Client: My target is a halocyanin domain-containing protein from Halobacteria.

Target sequence: MTEKATNYSRRTVVRTVGTMAATVGLAGCIGGTGTNGGGTKDPDESYVEDEPDYGGWFEGANNYNGTVDRREQDEVTVQVGAGSRGMAFAPASVMVSSGTTIVWEWTGRGSSHNVAARGGTFKSEFTGSEGHTFEYTLENSGIYKYVCEPHESSGMKGAVVVDESE

Starting minibinder: SRRRFLNDAELTERMFIEEFRDMRRFMRRLLRENGGDPKQIRLIRKDMRDLLEEYLEFRREQQQ

Backbone model:
């Protein structure tokens, strides 16, 4: 029996909590940062054709592969703690219609998280509990950028885009 | 090529440092808001302790 030291030992895997958004020392696939496989769109998803201008918001963000189109849904679920390290929102960015309720649902992974909008429009409880939900209904058109506050630099960022009213 | 190796380790260290800064800032904000919810403060302190242990292990490997 030979455990390869370069298997990047369980120590190395454990140490990736803060570095899953990092590059070479991690075997994980990380979306939006040019890692292998991480920037690939999901063929089962509907993406917006004209990508909104986020002004660089998603630089360094986990799991950003484009904006998912959910404008035909009254309620849209976003996972909190997605990805192999639990440091992502899934989807990272979604476009919805006015009046759509966003349901953030915690996976229980990646330690504790919250959902906090820039500008203060919405802010969830800080928790690590699997199955916890936070809901907010968005009416006004615009781009609502949000983060997990203690994990922003680790790439845990998201956005909801409320398309113009019909 | 040796610079590329150092750059990766440097990026990893910067991620630890930046995450600590985010967690500390968040904890300070929780404390300012009505003295902070004790349960949330306990959670962030535990998360910071766990991150510190991971960072120290990373540093020990870099010193070999």
């Amino acid at each position: 029996m030979t455990e390869k030291a370069t298997n990047y030992s369980r120590r190395t895997v454990v140490r990736t909590v803060g570095t899953m958004a990092a590059t070479v020392g991690l075997a994980g696939c990380i979306g939006g940062t040019g890692t292998n496989g991480g920037g690939t769109k999901d063929p089962d998803e509907s993406y917006v054709e004209d990508e909104p201008d986020y002004g660089g918001w998603f630089e360094g963000a986990n799991n950003y592969n484009g904006t998912v189109d959910r404008r035909e849904q009254d309620e849209v679920t976003v996972q909190v703690g997605a990805g192999s390290r639990g440091m992502a929102f899934a989807p990272a960015s979604v476009m919805v219609s006015s009046g759509t309720t966003i349901v953030w649902e915690w996976t229980g992974r990646g330690s504790s998280h919250n959902v906090a909008a820039r500008g203060g429009t919405f802010k969830s409880e800080f928790t690590g509990s699997e199955g916890h939900t936070f809901e907010y209904t968005l009416e006004n058109s615009g781009i609502y950028k949000y983060v997990c506050e203690p994990h922003e630099s680790s790439g845990m960022k998201g956005a909801v885009v409320v398309d113009e009213s019909e | 090529s040796r610079r590329r190796f150092l750059n990766d380790a440097e990026l990893t260290e910067r991620m630890f440092i930046e995450e600590f800064r985010d967690m500390r800032r968040f904890m300070r904000r929780l404390l300012r808001e009505n003295g902070g919810d004790p349960k949330q403060i306990r959670l962030i302190r535990k998360d910071m302790r766990d991150l510190l242990e991971e960072y120290l292990e990373f540093r020990r490997e870099q010193q070999q």

Where does it sit?

Consultant: Its two helices cover target loop residues Ser111, Ser112, Phe126 and Glu149 to His151, plus a helical stretch through Ser154. These structures and the binding effects that follow are plausible, but computed rather than measured.

Client: Does the M15N+D22N+L43E variant enhance binding?

Consultant: No, predicted binding drops. Binder Asp22 touches target Pro150 and hydrogen-bonds to Glu152 and Ser153; asparagine keeps only a Ser153 bond. Binder Glu43 puts charge against target Phe126, probably a poorer match than leucine, despite a new bond to Ser112. Position 15 makes no lasting contact either way.

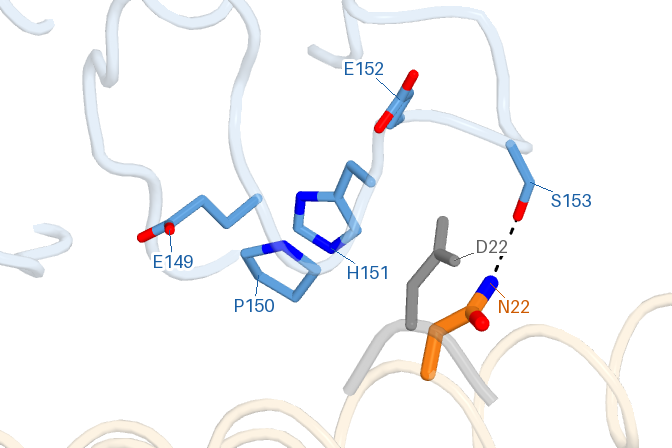
D22N near target Pro150 and Ser153, with the old side chain gray, the new one orange and target residues blue. Each close-up shows one of several predicted models, with close polar atoms joined by dashes; the text goes by what most predictions agree on, which may be fewer bonds.

Client: Could E18Q+F26L weaken the interaction?

Consultant: Yes, it likely does. Binder Leu26 meets target Phe126, Glu149 and Pro150 just as phenylalanine does, and Gln18 gains contact with target Ser153. The pose moves, but these contacts don't explain the decline.

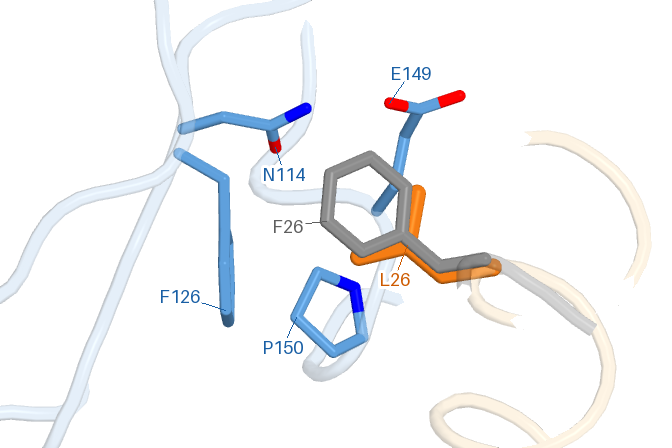
F26L with target Asn114, Phe126, Glu149 and Pro150.

Client: Is Q40M+E61T an improvement over the best design so far?

Consultant: No, a predicted step backward. Binder Met40 only grazes target Phe126, where glutamine rests against it, and Thr61 loses glutamate's salt bridges to target Arg11 and Arg15. Either loss may outweigh the contacts gained elsewhere.

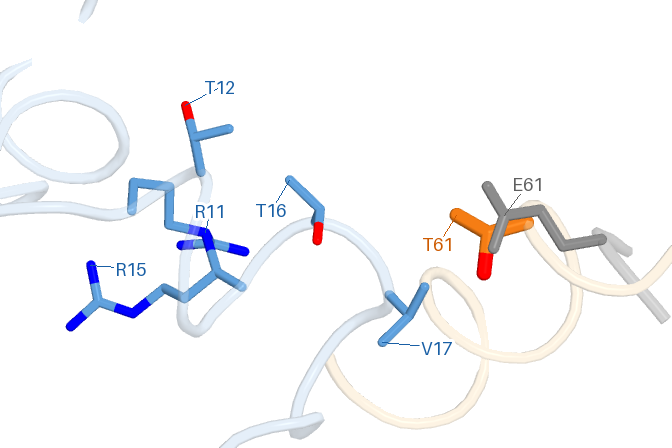
E61T with target Arg11 and Arg15.

Client: Is binding lower or higher after R3Y+Q40E?

Consultant: Higher, as modelled, and this becomes the best design so far. Binder Glu40 stays against target Phe126 and adds a hydrogen bond to its backbone, a natural role for a carboxylate. That may be the gain, though Tyr3, which like arginine makes no lasting contact, arrives with it.

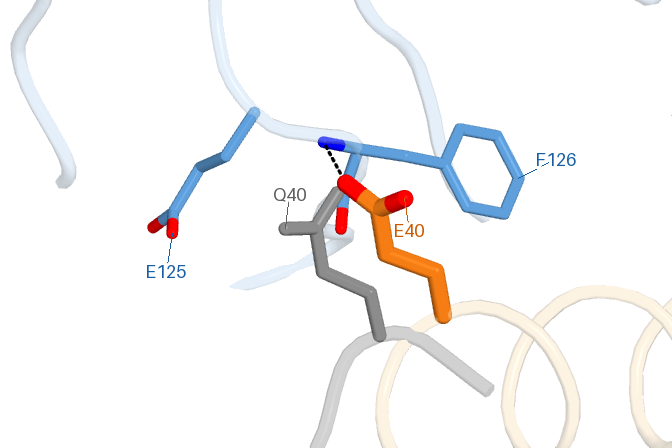
Q40E with target Glu125 and Phe126.

Client: Would R29F+E54A strengthen the grip?

Consultant: No, the predicted grip is far weaker, with no reliable placement. Binder Arg29 pairs with target Glu149, and binder Glu54 with target Arg11. Neither uncharged replacement can form a salt bridge, which plausibly explains it.

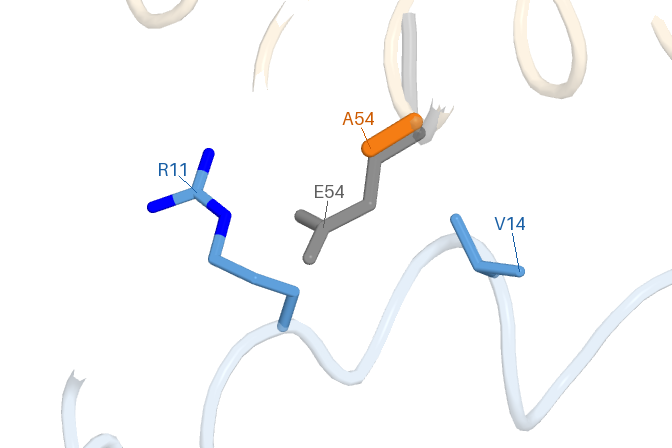
E54A laid onto the earlier pose, with target Arg11 and Val14.

Client: Does T12A+M15F+E33D enhance binding?

Consultant: No, predicted binding is about unaltered. Binder positions 12 and 15 stay out of regular contact. The shorter Asp33 loses glutamate's salt bridge to target Lys123, suggesting that link is dispensable.

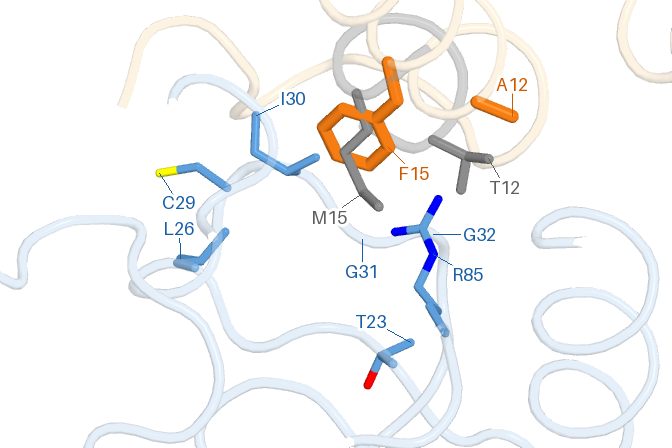
M15F and T12A with target Leu26, Ile30 and Arg85.

Client: Could E40H+E61R weaken the interaction?

Consultant: Yes, it likely does. Binder His40 still touches target Phe126 but trades the backbone bond for one to Glu125. Position 61 is unengaged before and after, while binder Glu19 and Glu54 lose their bridges to target Arg11. Either kind of loss could matter.

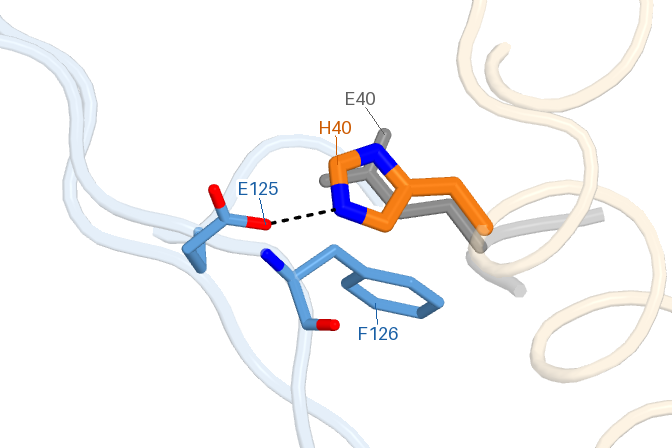
E40H with target Glu125 and Phe126.

Client: Is F26Y+R29K+L43S an improvement?

Consultant: No, a step backward in the prediction. Binder Tyr26 keeps phenylalanine's partners, and Lys29 still pairs with target Glu149, though near the like-charged Lys123. Binder Ser43 still touches target Phe126, but I suspect this small polar residue covers the ring less well than leucine.

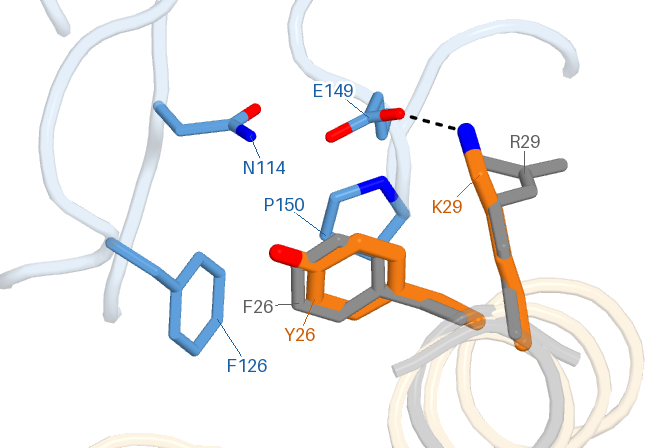
F26Y and R29K with target Phe126, Glu149 and Pro150.

Client: Is binding lower or higher after E19T+E33D+K46R?

Consultant: Predicted higher, so all three carry forward. Binder Thr19 hydrogen-bonds to target Ser154, replacing glutamate's contacts with Arg11 and His151. Binder Arg46 bonds to target Ser112, where lysine has no partner, and Asp33 again gives up target Lys123. The new serine bonds may share the credit.

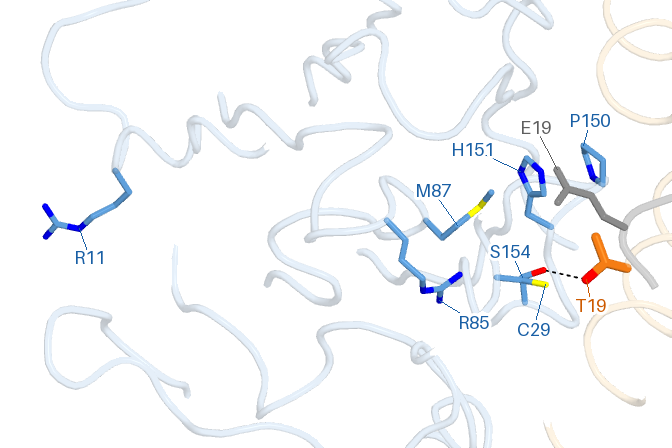
E19T with target Arg11, His151 and Ser154.

Client: Would D22A+L43I strengthen the grip?

Consultant: No, it is expected to weaken sharply. Binder Ile43 retains leucine's contact with target Phe126, but Ala22 merely brushes the site and loses aspartate's bonds to the backbone and side chain of target Ser153. That looks like the main cost.

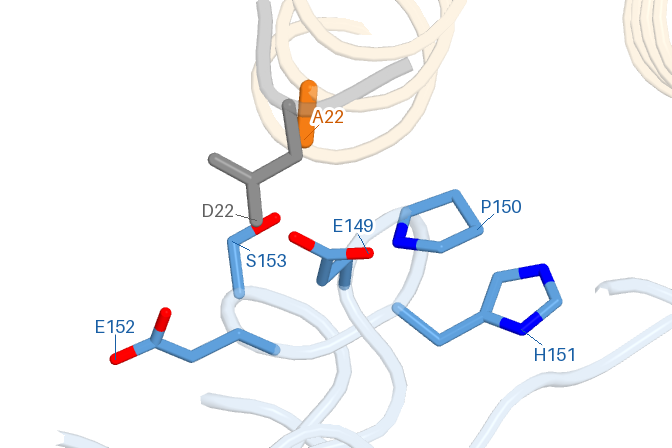
D22A with target Glu149, Pro150 and Ser153.

Client: Does D22F+L51A+E54K enhance binding?

Consultant: No, predicted binding falls steeply, leaving the placement uncertain. Binder Phe22 is bulky and cannot reproduce aspartate's hydrogen bonds to target Ser153. Binder Leu51 and Glu54 have no regular partners beforehand, though changing them could contribute.

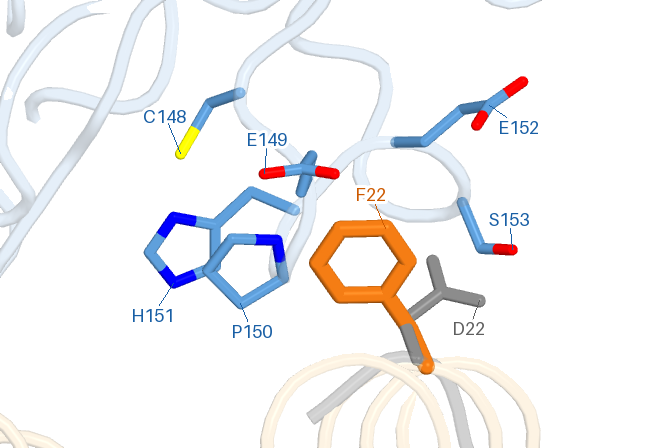
D22F laid onto the earlier pose, with target Pro150 and Ser153.

Client: Could D22P+L43F+E57R weaken the interaction?

Consultant: Yes, likely by a lot, and no dependable pose emerges. Proline removes binder Asp22's bonding group and may kink the first helix. Binder Phe43 might crowd target Phe126 where leucine fits, while Arg57 replaces an unengaged glutamate.

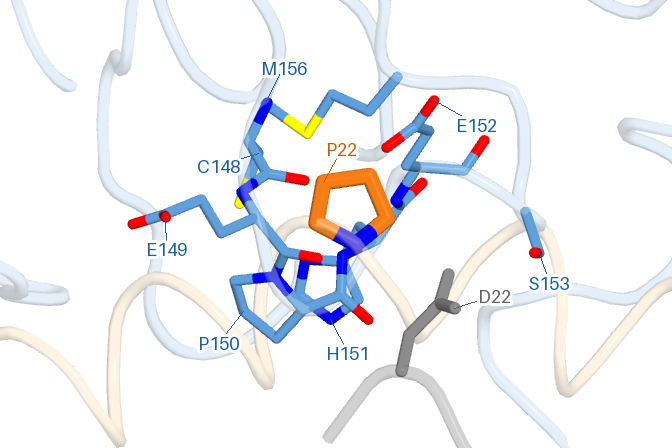
D22P laid onto the earlier pose, with target Pro150 and Ser153.

Client: Is E18K+L51D+E61Q an improvement?

Consultant: No, a large predicted setback, without a trustworthy pose. Binder Glu18 only skims target Ser153, and binder Leu51 and Glu61 hold nothing, so contacts don't explain it. A charge at position 51 might disturb the binder's own fold.

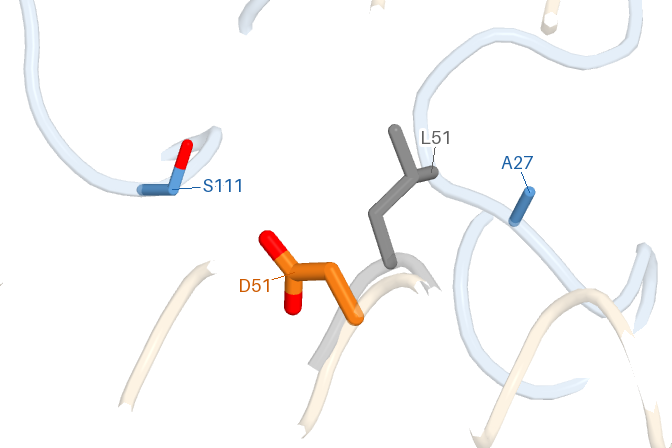
L51D laid onto the earlier pose, with target Ala27 and Ser111.

Client: Is binding lower or higher after L51F+F58H?

Consultant: Much lower by prediction, again with the placement unresolved. Neither original binder residue consistently touches the target. Leu51 may help seat the two helices together, since smaller, charged and larger replacements all accompany steep drops, but none is made alone.

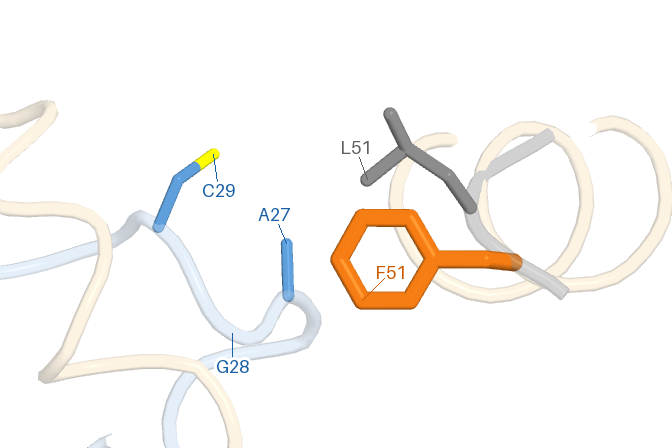
L51F laid onto the earlier pose, with target Ala27, Gly28 and Cys29.

Client: Would F26L+F58W strengthen the grip?

Consultant: No, modelled binding stays roughly where it is, although the pose differs. Binder Leu26 keeps target Phe126, Glu149 and Pro150, and position 58 remains unengaged. An aromatic ring at 26 seems optional here, so the E18Q+F26L decline may reflect Gln18 or the surrounding design.

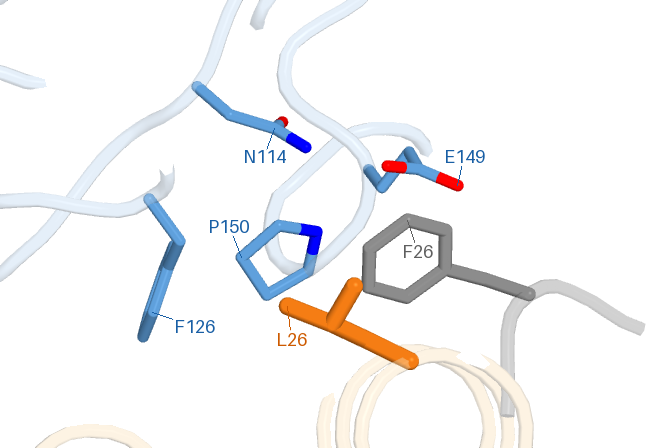
F26L with target Asn114, Phe126, Glu149 and Pro150.

Client: Does S1Q+T12A+R29K enhance binding?

Consultant: No, predicted binding is essentially unchanged. Binder positions 1 and 12 remain without partners. Lys29 preserves arginine's salt bridge to target Glu149 despite approaching Lys123, suggesting either positive side chain can serve.

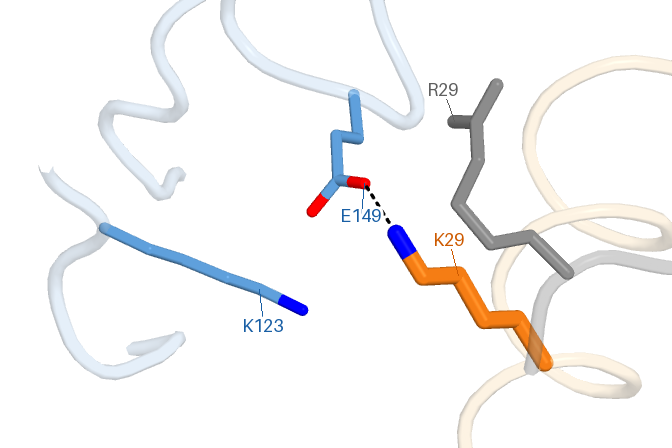
R29K with target Lys123 and Glu149.

Client: Could T19I+K39N+D47G weaken the interaction?

Consultant: Yes, likely severely. Binder Ile19 touches target Ser154 but lacks threonine's bond, and Asn39 loses lysine's faint contact with target Thr127. Binder Gly47 forfeits aspartate's bonds to target Ser112 and most contact with Ser111, and binder Arg46 lets go of Ser112 too. Losing these serine bonds probably matters, and glycine may also loosen the helix.

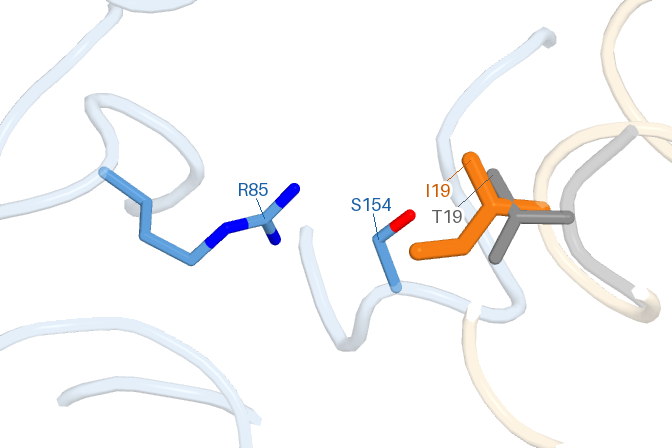
T19I with target Arg85 and Ser154, the old binder laid onto the new pose.

Client: Which design comes out best?

Consultant: The one carrying R3Y+E19T+E33D+Q40E+K46R, with a confidently modelled interface and better predicted binding than the start.

Final sequence: SRYRFLNDAELTERMFIETFRDMRRFMRRLLRDNGGDPKEIRLIRRDMRDLLEEYLEFRREQQQ

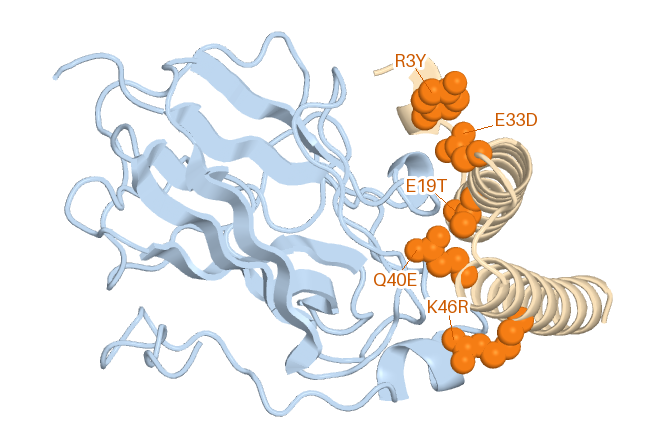
The final complex, target pale blue and binder pale orange, with side chains that differ from the start as orange spheres.

Client: What does this target want from a binder?

Consultant: The predictions favor a hydrophobic patch ringed by polar anchors, though grouped mutations leave individual roles inferred. Binder Met23, Phe26, Leu43 and Ile44 together cover target Phe126 and Pro150. Around them, binder Asp22 bonds to target Ser153, Thr19 to Ser154, Arg46 and Asp47 to Ser112, and Glu40 to the Phe126 backbone. Binder position 29 suits a positive charge facing target Glu149.

They disfavor stripping those bonding groups, especially at binder positions 22 and 47, and replacing binder Leu43 or Leu51, even though Leu51 has no lasting contact with the target.